# Side-chain substitutions in a minibinder against a LamG domain-containing protein

The target is a LamG domain-containing protein from Bacteroidota, and the sequence used here may represent a single domain of it. The site consists mainly of β-strands and their adjoining loops, which present backbone hydrogen-bonding groups, hydrophobic side chains and several acidic residues.

Target sequence: MTSGEFSAAFWYKSNTEAARAGILVAGPEDPDNPDAQNLRTSGFRFLREGSETEQRFKLNIGTGDGEVWNDGGTIDPTLNEWVHLAFTISESQTVIYINGVEAMAVDSSPIDWTGCDIMSIMSGAPRFAGWDHLSDLSYMDELYLFDKALTAEEVESLMNDAL

Starting sequence of the 89-residue minibinder: SLLDRLREHGARVFDADDPPSEPRELPAAPLPGLLFVIRRLDANSSASRRKAAAFLRALGLDATAVPPATRDDDDDDDDRVSHIQINLR

Predicted structure:
Amino acid sequence: MTSGEFSAAFWYKSNTEAARAGILVAGPEDPDNPDAQNLRTSGFRFLREGSETEQRFKLNIGTGDGEVWNDGGTIDPTLNEWVHLAFTISESQTVIYINGVEAMAVDSSPIDWTGCDIMSIMSGAPRFAGWDHLSDLSYMDELYLFDKALTAEEVESLMNDAL
Amino acid sequence: SLLDRLREHGARVFDADDPPSEPRELPAAPLPGLLFVIRRLDANSSASRRKAAAFLRALGLDATAVPPATRDDDDDDDDRVSHIQINLR
């Protein structure tokens, strides 16, 4: 069975002003860069990048011969406050939600899963480490994974614990 | 594949802070497409992340609570955990 759909939803609380962090990553081995893995032709990497004045949540998916970025959205950098994050991957689109509100939807080819052998929670290591998206020791709660693209209504229901 | 490995374990709920003695399936799950849930996967505490990894292993996943890459001499917590890794092979 090949699924072009996947979703994740969770609460996230940053406890640091680190510029980069990996949050949820599944990806393939990068044999050409063994010490700095960063092959992005398959799998996904959901991550945070930012500065002391702005934090951005982004998603990358691999499509087999290429990759697609969803540049997501931003929050003010607010330490020790929970934010609800979700992303959905359909066969034609990725979507990122912040606190139940669509931040960005990006058209895409279907996600490819070839060679995805490690999933990492709260770090990009080892499969997405080449740009230093490592653990920043922040917090995650209520991790849900789905083999479908959640609707906006479903994301809101998860956020409100109303399913 | 990744999805096949996750589906093998069914939709299961585990409270990482207060785990039952054995993993439980969700009661007749009402959420189409749900692969699994880890509730209370919280905390920057090493204990919570080790419990979460143990929970995933009890489900049959090859999960590891990974220590930080570098130990600092000023760090008094020898059992710190940076993240969880799941080997899907």

Every structure and outcome described here is computed, and none is measured. In the starting model, binder strand 2 pairs with target L143 and L145, strand 4 pairs with target M119 and I121, and helix 1 rests against target F6 and W113. Each variant is made from, and compared with, the best design so far, called the parent sequence. All substitutions are in the binder.

## 1. A11P

Binder A11 lies in a loop and has no steady contact with the target. The calculation is essentially indifferent to proline here, so the parent sequence stands. P11 also lacks a target partner, and although binder D42 now meets target Y139, this brings no evident benefit.

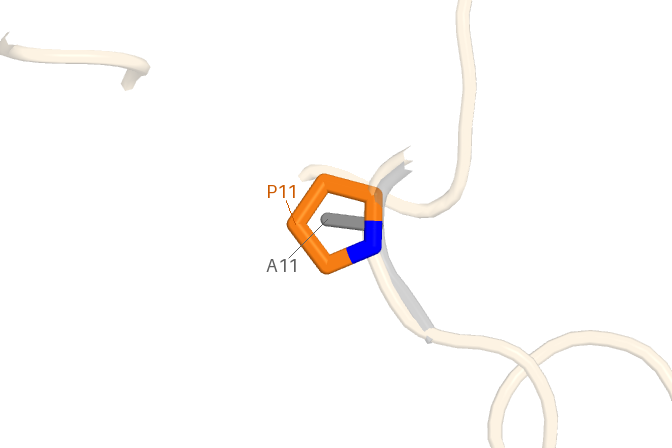
The A11P site, with no target residue near enough to draw; close-ups show the old side chain in gray, the new one in orange and target residues in blue. Only one of the repeated predictions is pictured each time, with dashes for its possible hydrogen bonds; the text follows the consensus of the predictions, so the two can differ.

## 2. R49I

R49, in binder helix 2, only grazes target M122, S135, L137 and S138. Isoleucine is strongly favored by the calculation, and this variant becomes the parent sequence.

I49 has no steady target contact itself, but the interface adjusts elsewhere. Binder L31 reaches target Y144, binder D42 meets target Y139, and binder N44 hydrogen-bonds to target N15, while strand 4 gives up contacts at S82, H83 and I84. One interpretation is that removing a long, charged side chain from beside a partly hydrophobic patch lets the neighboring binder loop settle.

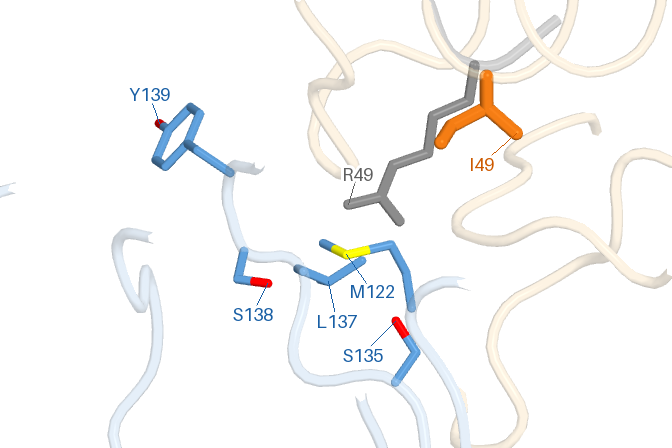
R49I beside target M122, S135, L137, S138 and Y139.

## 3. E8P/A11P

E8 and A11 occupy the loop after binder helix 1, and neither engages the target. The calculation favors the pair, and both prolines are carried forward.

The new residues also stay clear of the target, but binder L6 gains contact with target M119 and binder I84 returns to target I121. Proline restricts the backbone, so a stiffer loop may help to position helix 1. A11P alone is neutral in the starting sequence, which points to E8P or the combination without distinguishing them.

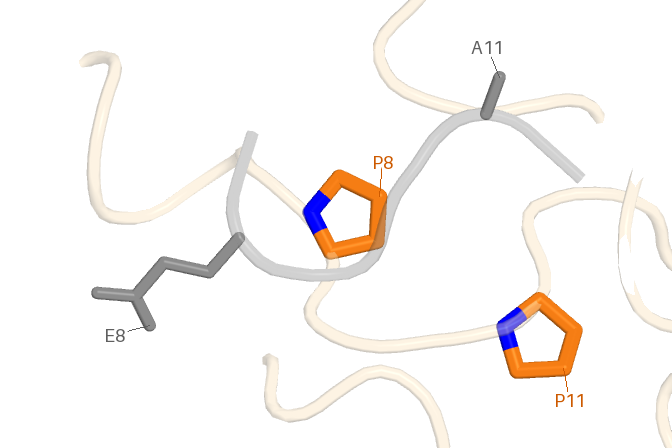
E8P/A11P, with the old binder laid onto the new pose and no target residue near enough to draw.

## 4. Q85E

In binder strand 4, Q85 lies against target I118 and P126. Glutamate is neither favored nor disfavored, and it is not adopted in this variant. E85 touches the same residues, while binder L31 loses target Y144. The similar shapes of glutamine and glutamate probably account for the tolerance.

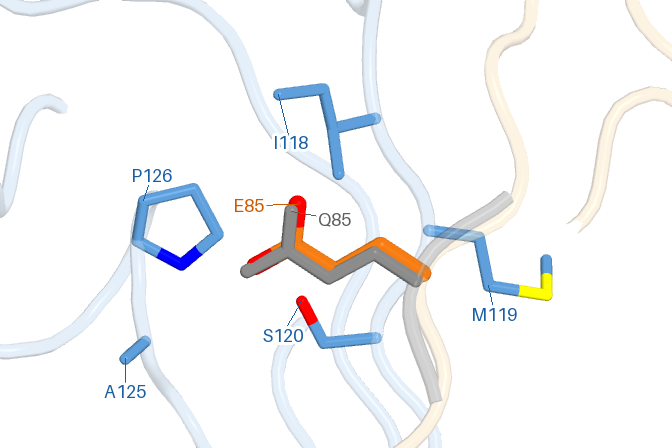
Q85E with target I118, M119, S120, A125 and P126.

## 5. F36L/I86Q

Binder F36, in strand 2, meets target L145 through both backbone hydrogen bonding and side-chain contact, and binder I86, in strand 4, pairs with the backbone of target M119. This variant is strongly disfavored by the calculation and is discarded.

Backbone pairing survives at both positions, but L36 lacks the ring's contact with target L145, and Q86 puts a polar amide against target M119, which binder L6 no longer touches. Either change could impair hydrophobic burial, and their effects cannot be separated here.

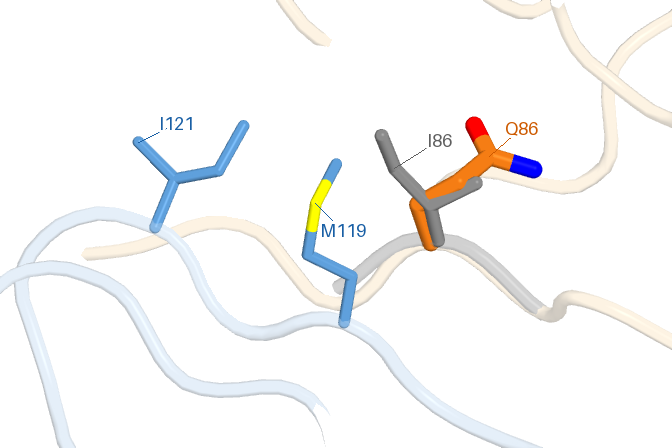
I86Q next to target M119 and I121.

## 6. L3H/F36H/D42F

L3, in binder helix 1, contacts target F6 and W113. Binder F36 covers target L145, and the binder loop residue D42 touches target Y139. The calculation strongly disfavors the combination, leaving the parent sequence in place.

The pose shifts. F42 reaches target I121 and M140, but H3 has no steady contact, H36 keeps only its backbone pairing, and binder L2, L6 and R7 lose interactions. Histidine may be too polar for these hydrophobic positions, although the new ring at position 42 could also displace the binder.

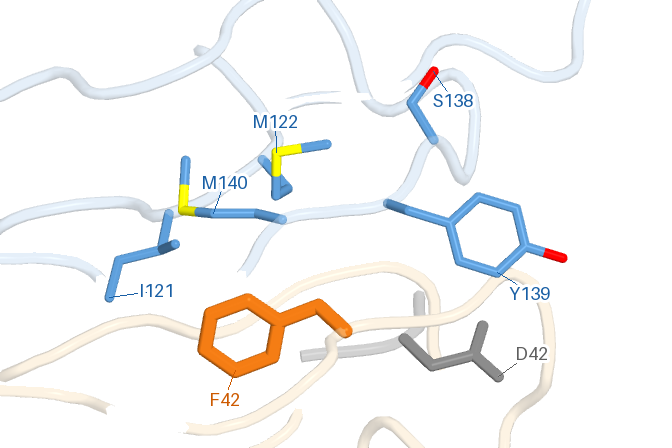
D42F among target I121, M122, S138, Y139 and M140.

## 7. L35V/I38F/A43S

In binder strand 2, L35 spans target L145, F146 and D147, and I38 pairs with the backbone of target E142 and L143. The binder loop residue A43 sits against target M122 and L137 and bonds to the backbone of S138. Together the substitutions are strongly disfavored, and none is kept.

V35 retains backbone pairing, but its side chain reaches only target D147. F38 leans on target L143 and S43 adds hydrogen bonds to the target backbone at L137 and S138, while binder L2, L6 and L31 each lose a partner. Reduced coverage at position 35 or crowding at 38 may outweigh the added bonds.

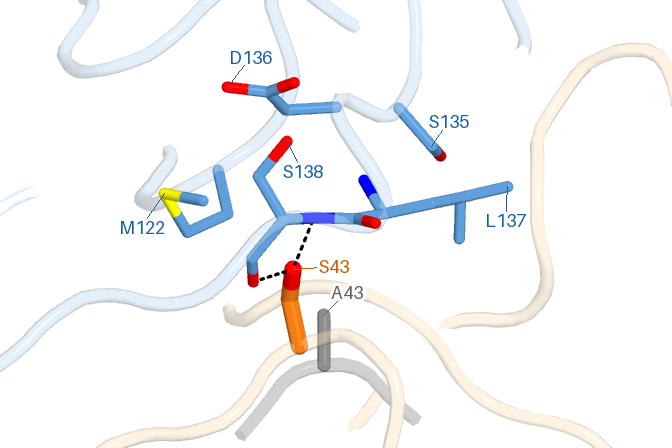
A43S with target M122, S135, D136, L137 and S138.

## 8. H9R/V13E/Q85E

Binder H9, in a loop, and V13, in strand 1, make no steady target contact, whereas Q85 adjoins target I118 and P126. This set is favored by the calculation and enters the parent sequence.

R9 and E13 remain off the interface, E85 keeps the contacts of glutamine, and binder H83 recovers a hydrogen bond to the backbone of target A125. Since Q85E alone is neutral on the same parent, the gain presumably involves the other substitutions, but the contacts do little to explain it.

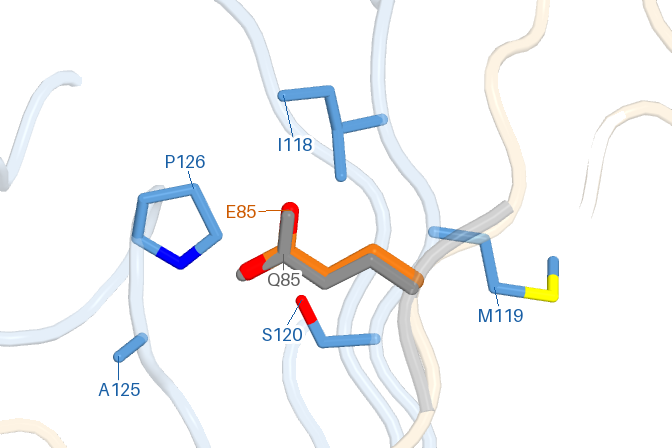
The Q85E substitution of this variant, near target I118, M119, S120, A125 and P126.

## 9. P32F/F36M

The binder loop residue P32 brushes target F146 and K148, and binder F36 is seated on target L145. The calculation disfavors this pair, which is dropped.

In a shifted pose, F32 only skims target D147, and M36 moves to target Y144, losing its backbone pairing with L145. Binder G33 also loses its hydrogen bond to target D147. Either substitution may have disturbed the alignment of strand 2.

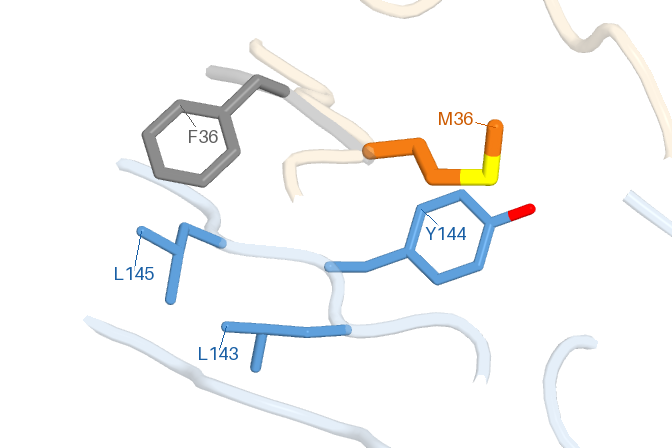
F36M alongside target L143, Y144 and L145.

## 10. L31Q/A69F

Both positions lie in binder loops, L31 against target Y144, F146 and L163, and A69 against target L134. The calculation shows no clear preference, so the parent sequence is retained.

Q31 makes only glancing contact with target F146, F69 stays on target L134, and the backbone of binder P32 gains a hydrogen bond to target K148. The hydrophobic contacts of L31 appear either dispensable or compensated.

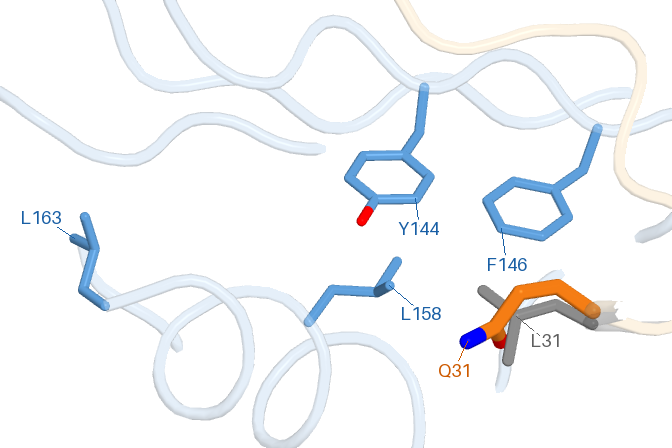
L31Q facing target Y144, F146, L158 and L163.

## 11. E85R/L88E

Binder E85 contacts target I118 and P126. Near the binder's C-terminus, L88 rests on target D117 and I118 and pairs with the backbone of D117. The result is strongly disfavored and is not carried forward.

R85 preserves its position's contacts, but E88 loses target I118, and binder H83 loses its hydrogen bond to target A125. Exchanging a hydrophobic contact for a carboxylate beside acidic target D117 is a plausible cause, though a cost from R85 cannot be excluded.

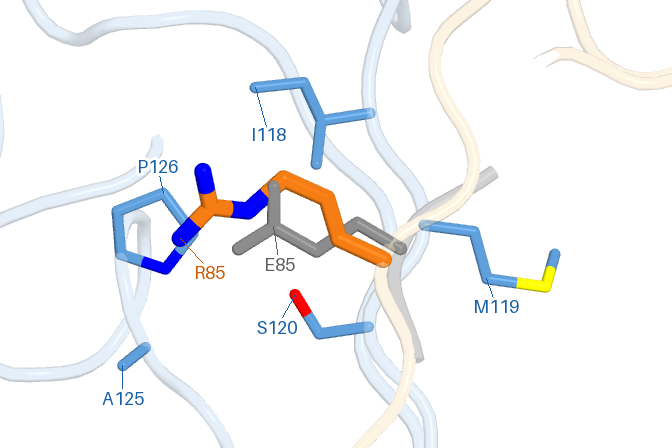
E85R with target I118, M119, S120, A125 and P126.

## 12. F36S

This variant changes only binder F36, whose ring and backbone both engage target L145. Serine is strongly disfavored by the calculation, and phenylalanine stays.

S36 keeps the backbone pairing but loses the side-chain contact. Farther along the strand, binder V37 and R39 lose contact with target E142, including the R39 salt bridge. The ring therefore seems to help seat the whole strand, consistent with the disfavored combinations containing leucine, histidine or methionine here.

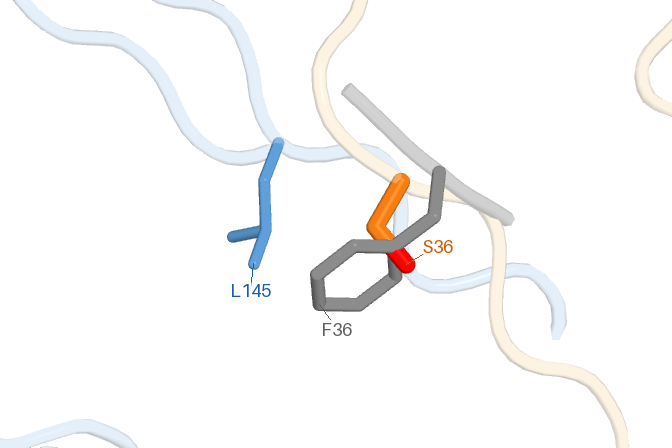
F36S opposite target L145.

## 13. D42N

D42, in the loop after binder strand 2, touches target Y139. Asparagine makes no appreciable difference to the calculation and is not retained. N42 holds the same contact, while binder I84 loses target I121. The negative charge at this position appears unnecessary.

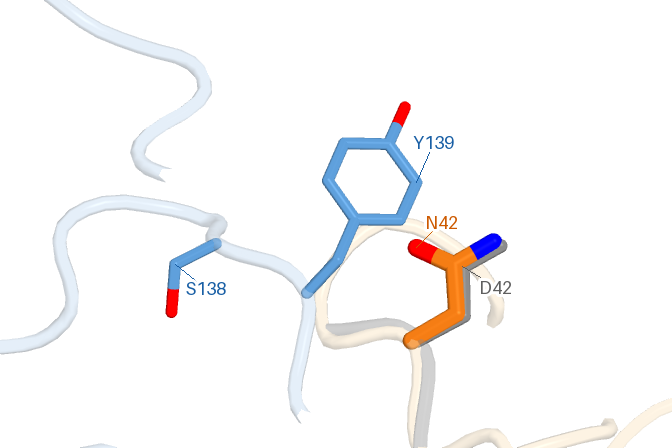
D42N beside target S138 and Y139.

## 14. A69Q/S82A/R89E

Binder A69 meets target L134, binder S82 in strand 4 lightly touches target M122, S135 and L137, and the binder's terminal R89 forms a salt bridge with target D117. The variant comes out about level with the parent sequence, which is kept.

Q69 extends to target A125, A82 remains peripheral, and binder R71 gains a hydrogen bond to the backbone of target D132. E89 sits close to the like charge of target D117. A mobile chain end may tolerate this repulsion, or the new contacts may offset it.

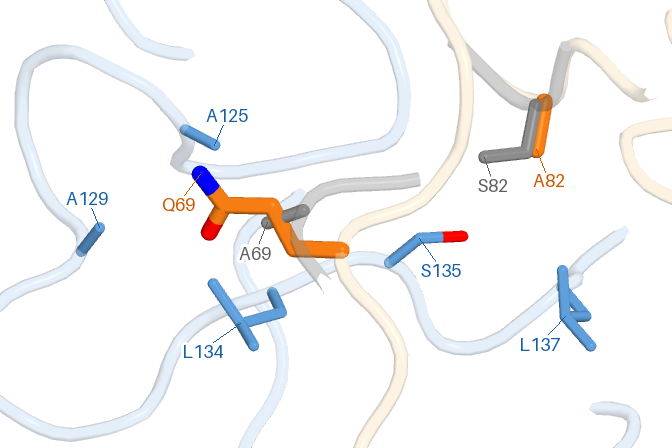
A69Q and S82A with target A125, A129, L134, S135 and L137.

## 15. R39K/L41I

R39, in binder strand 2, forms a salt bridge with target E142. The binder loop residue L41 contacts target M122 and M140 and pairs with the backbone of M140. The calculation neither favors nor disfavors the changes, and the parent sequence continues.

K39 has a backbone hydrogen bond to target E142 in place of the salt bridge, and I41 keeps target M140 but loses M122. Backbone pairing may be enough to accommodate these conservative replacements.

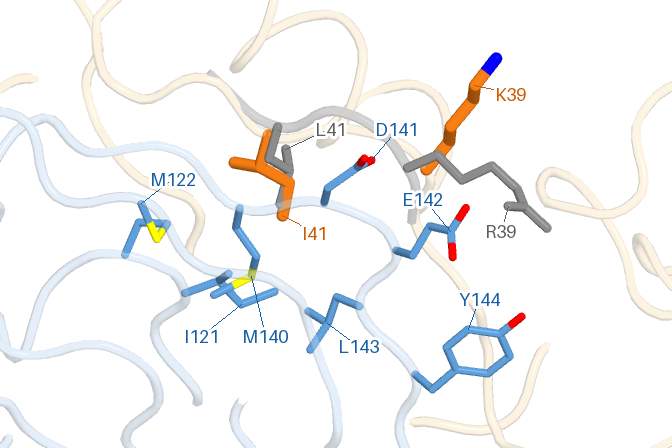
R39K/L41I with target I121, M122 and M140 through Y144.

## 16. L31F/L35A

Binder L31 nestles against target Y144, F146 and L163, while binder L35 lies across target L145, F146 and D147. This pair is disfavored by the calculation and is set aside.

F31 keeps target F146 but otherwise turns to target E154 and L158. A35 retains only its interactions with target L145. As in variant 7, shortening position 35 reduces its reach, a likely cost that neither variant isolates.

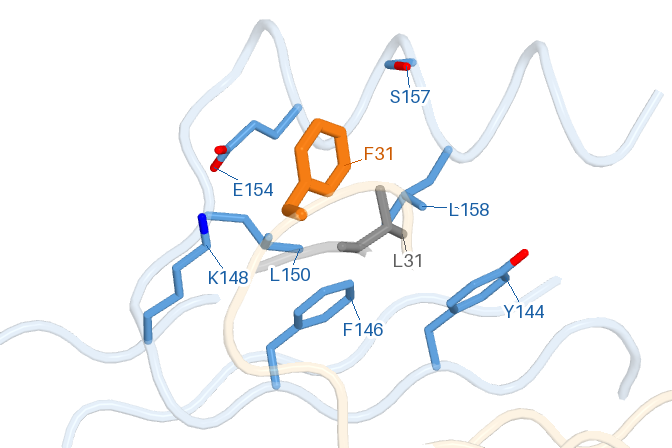
L31F near target Y144, F146, K148, L150, E154, S157 and L158.

## The resulting design and the preferences of the target

The best design is variant 8, which carries E8P/H9R/A11P/V13E/R49I/Q85E relative to the start. The calculation strongly favors it over the starting sequence, and its interface is predicted with confidence.

Final sequence: SLLDRLRPRGPREFDADDPPSEPRELPAAPLPGLLFVIRRLDANSSASIRKAAAFLRALGLDATAVPPATRDDDDDDDDRVSHIEINLR

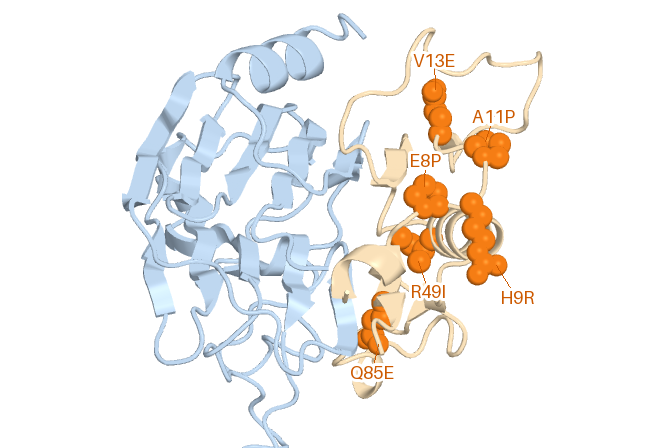
The final complex, with the target in pale blue, the binder in pale orange and side chains that differ from the start as orange spheres.

The predictions favor a binder that pairs its backbone with both target segments: binder residues 33–43 along target S138–D147, and binder residues 84–88 along target D117–I121. The clearest side-chain preference is for the F36 ring against target L145. Combined substitutions also suggest keeping binder L3 against target F6 and W113, binder L35 across target L145–D147, and hydrophobic residues at binder positions 86 and 88.

There is more latitude at binder positions 31, 39, 41, 42, 69, 82 and 89, and position 85 accepts glutamine or glutamate. The predicted gains arise mostly outside direct contact, from isoleucine in place of R49 and from grouped changes at positions 8–13 that include loop prolines. The predictions argue against replacing F36 and, less certainly, against shortening L35, making positions 3 or 86 polar, or placing an acidic residue at position 88 beside target D117.